User: Which surface of bacterial chorismate mutase does this 80-residue minibinder cover?

Target: MTDDTLARYRQSIDNIDAALVFLLAERFKVTQAVGRYKAEAQLPPADPAREERQIARLRELAAQADLDPDFSEAFLRFIIDEVIRHHERAR

Starting binder: GLSPAQRRRARRAARSLSQAFELSFSAAELLEGGPMSPEEKEAFFRRARPAFRKAYVDSGKMSEELFDRVAERFRRRMNQ

A model of the two together, with the target as the first chain:
């Protein structure tokens, strides 16, 4: 018999994981729209200085949330690439 | 040998890396809509290992030896 408390925790984790995937998908849609805008406006596709500021901000947010900044950066960099790969594979 | 402080930092880094593998794997299965096949799991690991090596070893957060042990432990668990 599964402990009812444990089942509630597992349900919460499942809901949080689903929300994470939906947020990543939305993030992907926005970054795709930015890419199209940059092409139309003849702007460079990459902005390394902006990317470094985004990572620095992420690491600050992680520290505020009591998450390891190294973990947070490693996870985000990797999973963004996985979301992109997933969408491209589905094409 | 490592000082007590160095050992604590190494343990913290190993736990952090293990969490990165575990959460990334869970997210990957959610993207796939269910459990990954053995081939998909191995492909995931081939992509994840170099990314996390860059984040933890190349950055100086842990030794290559410790990284290899943590990564291999995860790989074994992933395939069980």
């Amino acid at each position: 018999m599964t402990d009812d408390t444990l089942a509630r925790y597992r349900q919460s984790i499942d809901n949080i994981d689903a929300a994470l995937v939906f947020l990543l998908a939305e993030r992907f849609k926005v970054t795709q729209a930015v890419g199209r805008y940059k092409a139309e406006a003849q702007l460079p596709p990459a902005d390394p200085a902006r990317e470094e500021r985004q990572i620095a901000r992420l690491r600050e947010l992680a520290a505020q949330a009591d998450l390891d900044p190294d973990f947070s950066e490693a996870f985000l960099r990797f999973i963004i690439d996985e979301v992109i790969r997933h969408h491209e594979r589905a094409r | 040998g490592l000082s007590p402080a160095q050992r604590r930092r190494a343990r913290r880094a190993a736990r952090s890396l293990s969490q990165a593998f575990e959460l990334s794997f869970s997210a990957a299965e959610l993207l796939e809509g269910g459990p990954m096949s053995p081939e998909e799991k191995e492909a995931f690991f081939r992509r994840a290992r170099p990314a996390f090596r860059k984040a933890y070893v190349d950055s100086g957060k842990m030794s290559e030896e410790l990284f290899d042990r943590v990564a291999e432990r995860f790989r074994r668990r992933m395939n069980q």

Model: It covers a mostly helical surface, where the target's F71, A74, F75, F78 and I79 form a hydrophobic patch. Target D68 and D70 lie at one end, E82, R85, H86 and R89 at the other, and D17, L20, V21 and L24 run alongside. The binder lays its first two helices across this surface. All structures here are computed, and every verdict on binding comes from assessing those modelled interfaces, not from measurement.

User: Taking that design as the baseline, what happens with the binder replacements S16N and K61Y?

Model: The pair comes out far behind in the prediction. In the baseline, S16 on the first helix hydrogen-bonds to target D68, and K61, in a loop, forms a salt bridge with target D70. The variant cannot be placed reliably, and neither replacement can be blamed alone.

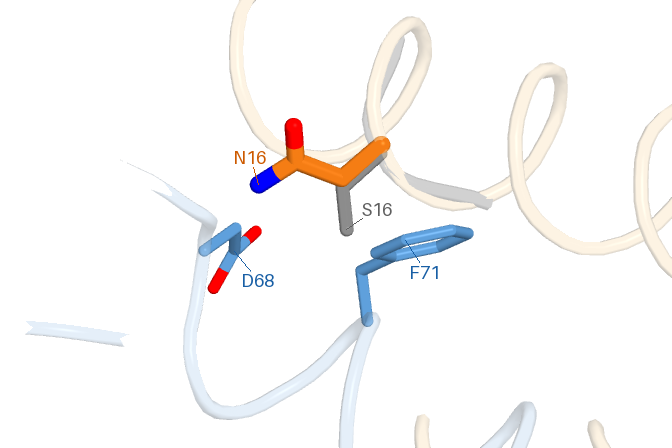
S16N laid onto the baseline pose near target D68 and F71, with the old side chain gray, the new one orange and target residues blue. Dashes in these pictures mark polar contacts in a single prediction; the description keeps to bonds found in a majority of the models.

User: What about E32D, on the first helix?

Model: Predicted binding is about the same, so the baseline stays. The shorter acid trades a salt bridge with target R89 for a hydrogen bond to target H86, while binder A55 loses its packing against target A74.

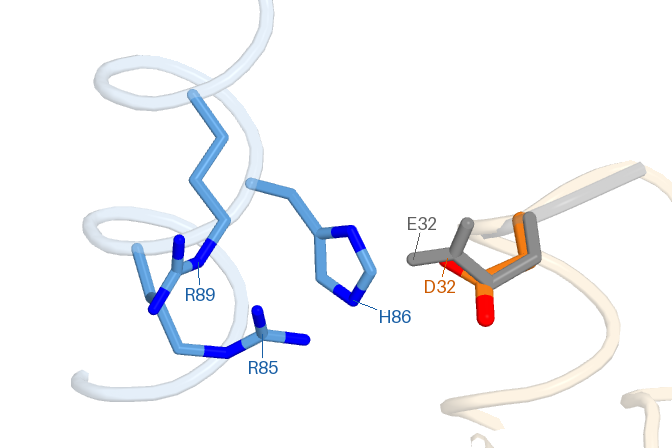
E32D beside target R85, H86 and R89.

User: How does R47K fare on the second helix?

Model: It is a far poorer predicted binder. R47 forms a salt bridge with target E82 and rests against target R85 despite their like charges. Lysine keeps the charge but yields no dependable pose, suggesting that arginine's reach or its flat guanidinium group matters.

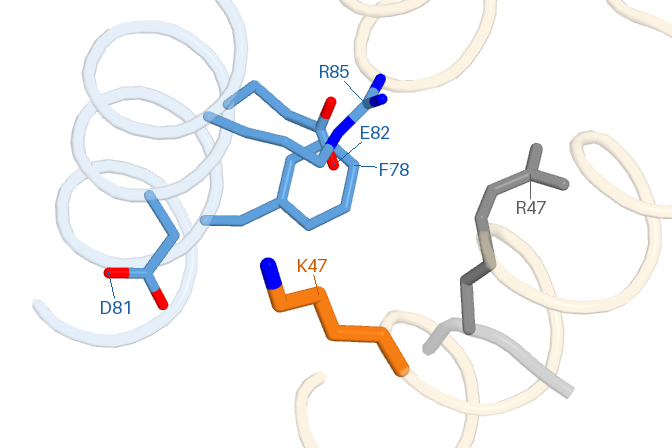
R47K among target F78, D81, E82 and R85.

User: And A27V, on the first helix?

Model: This step comes out ahead in the prediction and becomes the baseline. Alanine touches target I79, whereas valine reaches F75 too, although binder S24 loses its own contact with F75. The added methyl groups probably fill spare room on the hydrophobic patch.

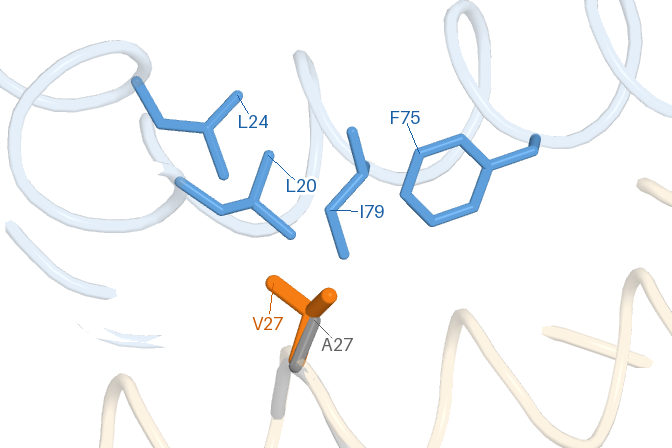
A27V with target L20, L24, F75 and I79.

User: With V27 in place, what does S24F do a turn away?

Model: It falls far behind in the prediction. The small serine sits against target F78, and with phenylalanine there is no trustworthy placement. The helices may lie too close here to admit a ring.

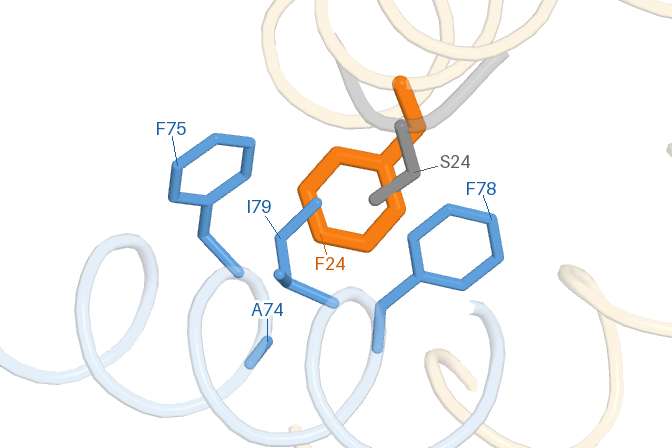
S24F facing target A74, F75, F78 and I79.

User: What if the replacement is R47M?

Model: The result is a much poorer predicted binder, with no well-defined pose. Methionine is long enough to offer packing but cannot form the salt bridge to target E82. Taken with lysine, it suggests that neither a flexible chain nor a positive charge is enough to replace arginine.

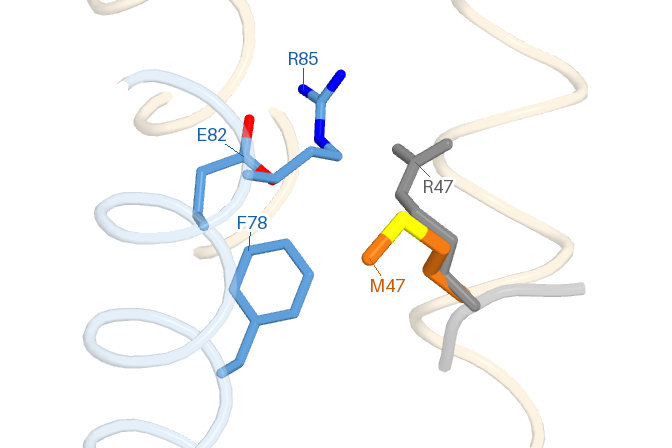
R47M near target F78, E82 and R85.

User: How about A55W, on the second helix?

Model: That comes out behind in the prediction. Alanine only grazes target A74, while tryptophan lies against both A74 and R77. The added contact does not explain the setback, though so large a ring may be awkward to accommodate.

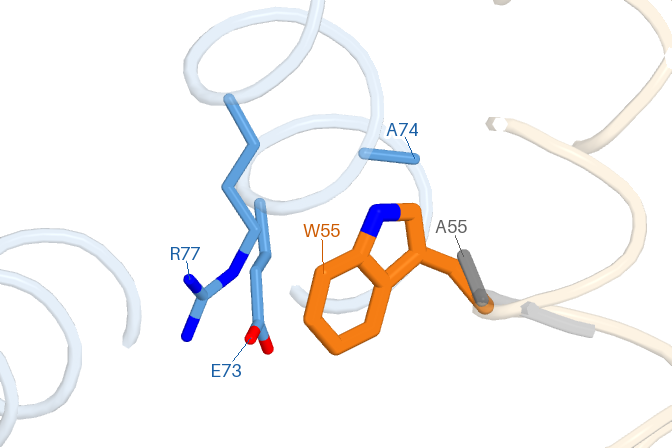
A55W beside target E73, A74 and R77.

User: What does E32Q give?

Model: The prediction is essentially level, and E32 stays. Neutral glutamine gives up the salt bridge with target R89 and finds no lasting partner, while binder K61 comes near the similarly charged target R59. That salt bridge appears to contribute little.

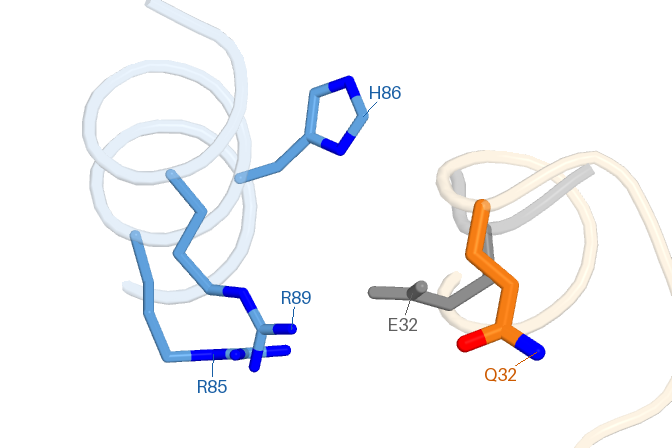
E32Q near target R85, H86 and R89.

User: And A51F, on the second helix?

Model: It makes a poorer predicted binder. Alanine just brushes target F78, and phenylalanine packs against both R77 and F78. As at position 55, extra contact brings no benefit, perhaps because the bulk disturbs how this helix settles.

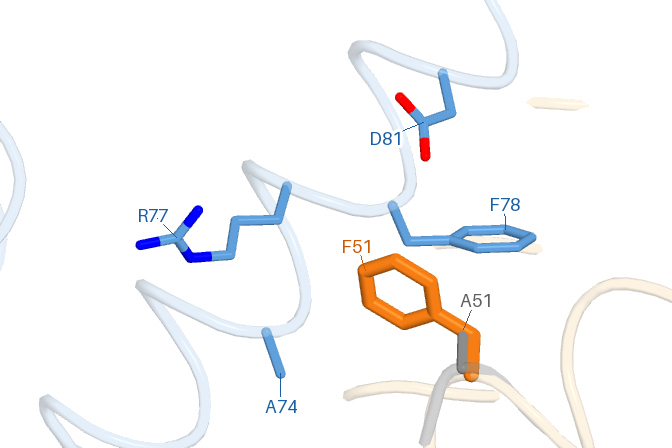
A51F with target A74, R77, F78 and D81.

User: What happens when Q19L and R47S come together?

Model: The prediction puts them far behind, without a reliable pose. In the baseline, Q19 on the first helix rests on target F71, and R47 pairs with target E82. Losing arginine could account for this, given its other replacements, but the step does not separate the two.

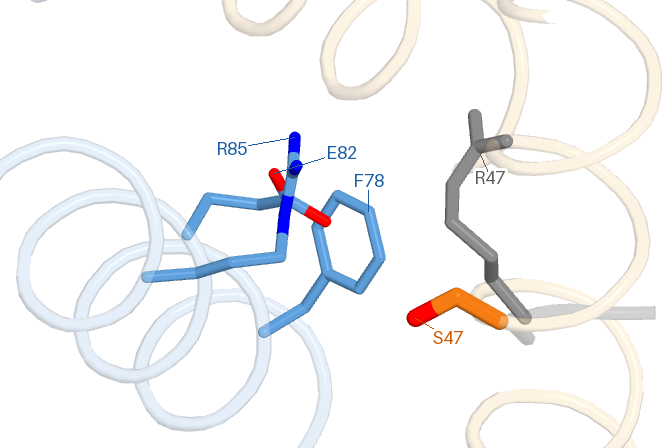
R47S with target F78, E82 and R85.

User: Then what about Q19T alone?

Model: This is a poorer predicted binder. Both side chains touch target F71, so the contacts offer no explanation. Threonine branches close to the backbone and may suit this stretch of helix less well.

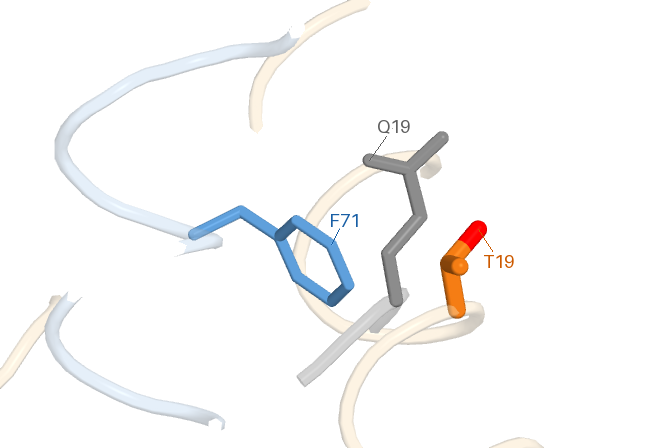
Q19T beside target F71.

User: How does E32D do now that the baseline carries V27?

Model: It again draws level in the prediction and is not kept. This time aspartate retains the salt bridge with target R89, so either length of acid can apparently reach it.

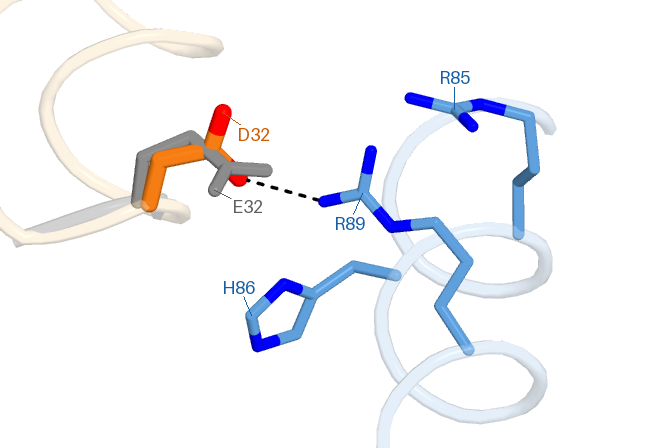
E32D in the V27 design, with target R85, H86 and R89.

User: What is the effect of S16D?

Model: It lands far behind in the prediction. Serine's hydrogen bond to target D68 gives way to two neighbouring negative charges. Binder K61 gains a salt bridge with D68, but binder Q19 and L23 lose contact with target F71, and V27 with target F75. Repulsion plausibly shifts the first helix away from the patch.

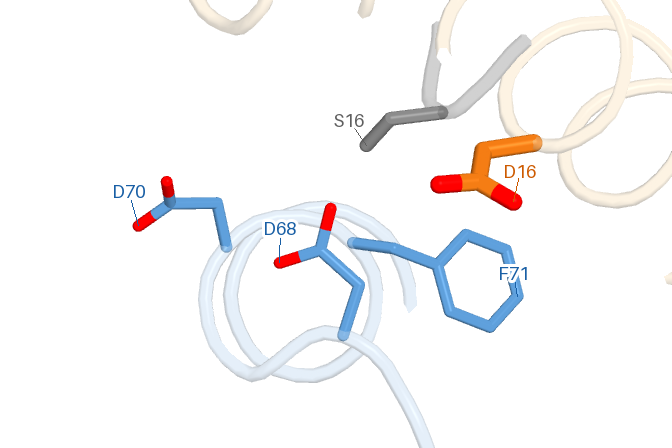
S16D near target D68, D70 and F71.

User: And F52G, on the second helix?

Model: A far poorer predicted binder results. The ring of F52 covers target A74 and F78, and without it no convincing pose emerges. Glycine removes that hydrophobic packing and may also loosen the helix.

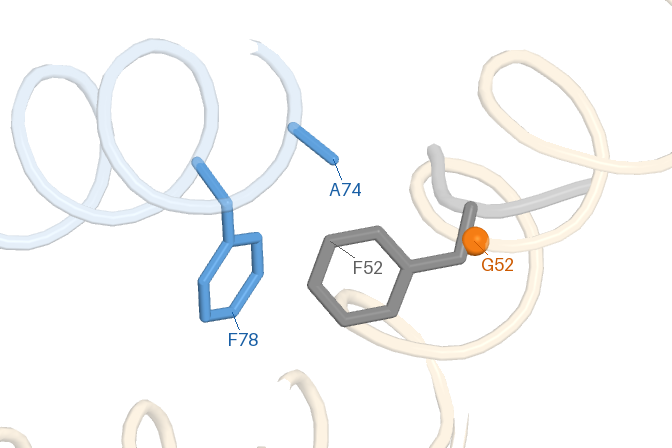
F52G opposite target A74 and F78.

User: What about Y56E, a turn further along?

Model: It too comes out far behind in the prediction. Tyrosine leans on target A74, whereas the glutamate variant has no secure placement. A charge is probably a poor substitute for a ring against this nonpolar spot, and the nearby target D70 might repel it.

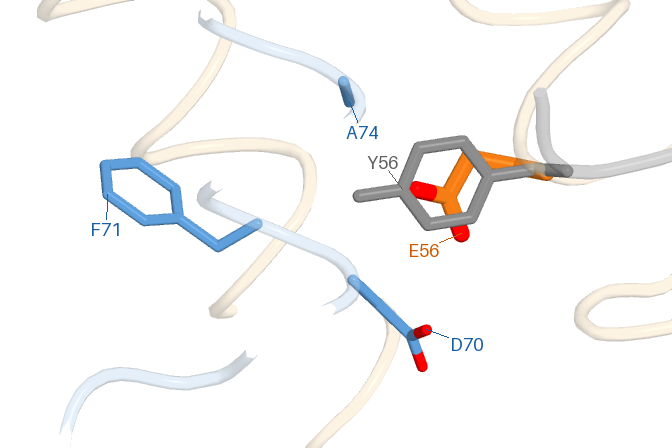
Y56E with target D70, F71 and A74.

User: Back on the first helix, how does L23S fare?

Model: It is a better predicted binder, and S23 joins V27 in the baseline. Serine touches target F71 and F75, just as leucine does. Elsewhere, binder Y56 gains contact with target D70, and binder A20 loses contact with target F71. The smaller side chain may let the helices settle differently, but the contacts give no clear reason.

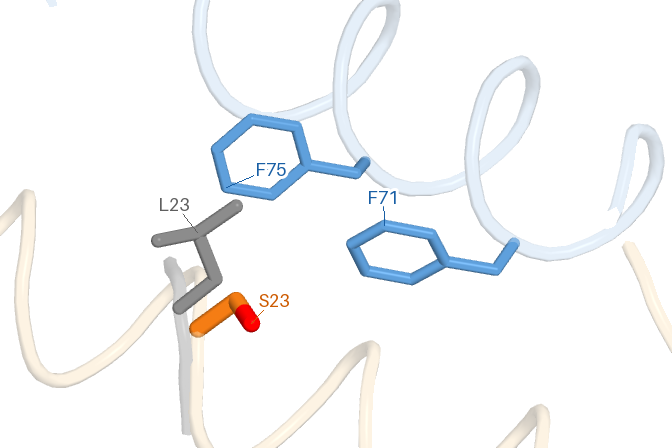
L23S against target F71 and F75.

User: What do S16H and L31H do together?

Model: They drop far behind in the prediction, leaving the pose uncertain. In the baseline, S16 hydrogen-bonds to target D68 and the backbone of target F71. Further along the same helix, L31 packs against target E82 and V83, with a backbone hydrogen bond to target H86. Histidine could crowd the first site or suit the second poorly, and this step cannot tell which.

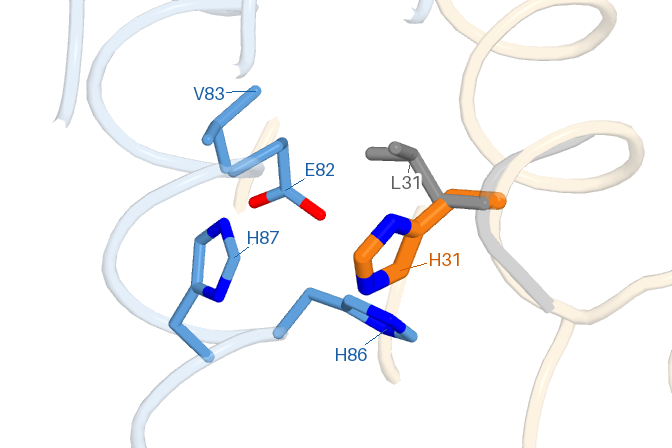
L31H laid onto the baseline pose, with target E82, V83, H86 and H87.

User: And L31Y with M36F?

Model: This pair comes out ahead in the prediction, and both enter the baseline. Y31 packs against target V21, L24, V83 and H86 and hydrogen-bonds to H87, spanning two target helices, though leucine's contact with E82 is gone. Binder E32 gains packing and a hydrogen bond with target H86, while Y56 leaves target D70. Binder position 36, in a loop, has no persistent target contact before or after. Tyrosine is therefore the likelier cause, but no variant isolates it.

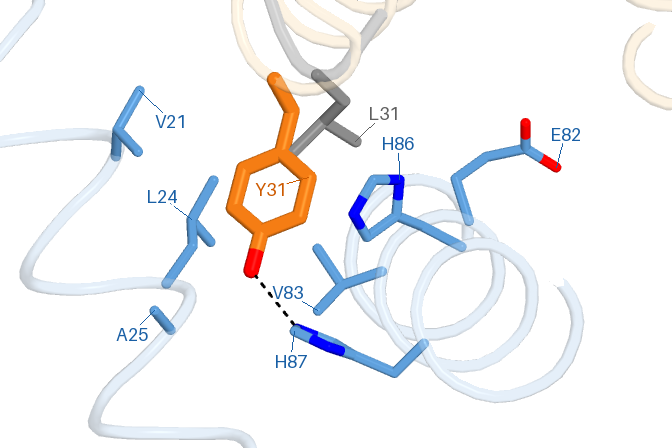
L31Y among target V21, L24, A25, E82, V83, H86 and H87.

User: What does Q19M change?

Model: Predicted binding hardly moves, so Q19 stays. Methionine lies on target F71 as glutamine does, and binder E32 picks up a salt bridge with target R85. Set beside threonine, this suggests that side-chain length and shape matter more here than polarity.

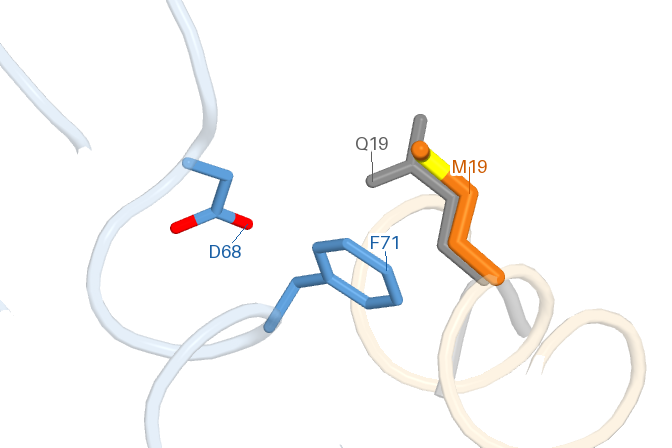
Q19M near target D68 and F71.

User: Which design is best overall?

Model: The one carrying L23S, A27V, L31Y and M36F is a far better predicted binder than the start, and its interface is modelled with confidence.

Final binder: GLSPAQRRRARRAARSLSQAFESSFSVAELYEGGPFSPEEKEAFFRRARPAFRKAYVDSGKMSEELFDRVAERFRRRMNQ

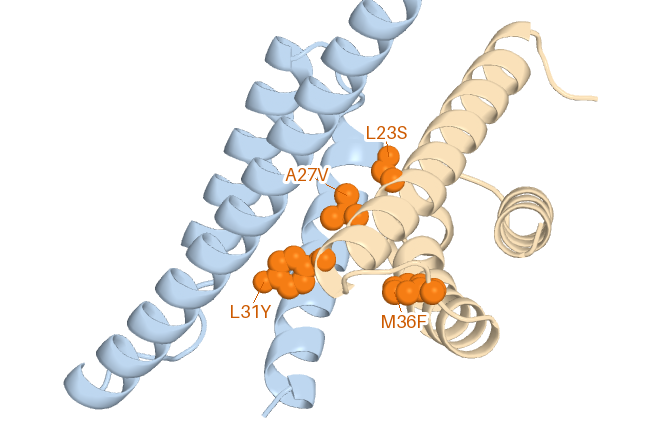
The final complex, with the target pale blue, the binder pale orange and the side chains that differ from the start as orange spheres.

User: So what does this target want from a binder?

Model: The predictions favor a close fit over the target's F71, A74, F75, F78 and I79. On the binder's first helix, that means small residues at 23 and 24, valine at 27, and a long side chain such as glutamine or methionine at 19. On the second, it means keeping the aromatic F52 and Y56, with alanine at 51 and 55. Binder L30, F44 and A48 also pack against the target, but their alternatives are untested.

Around that patch, the predictions favor serine at 16 to hydrogen-bond with target D68, and arginine at 47 to pair with target E82. Tyrosine at 31, seen only together with F36, extends the interface toward target V21, L24 and H87, while position 32 accepts either acid or glutamine. They argue against an acid at 16 or 56, glycine at 52, threonine at 19, giving up the arginine at 47, and large rings at 24, 51 or 55.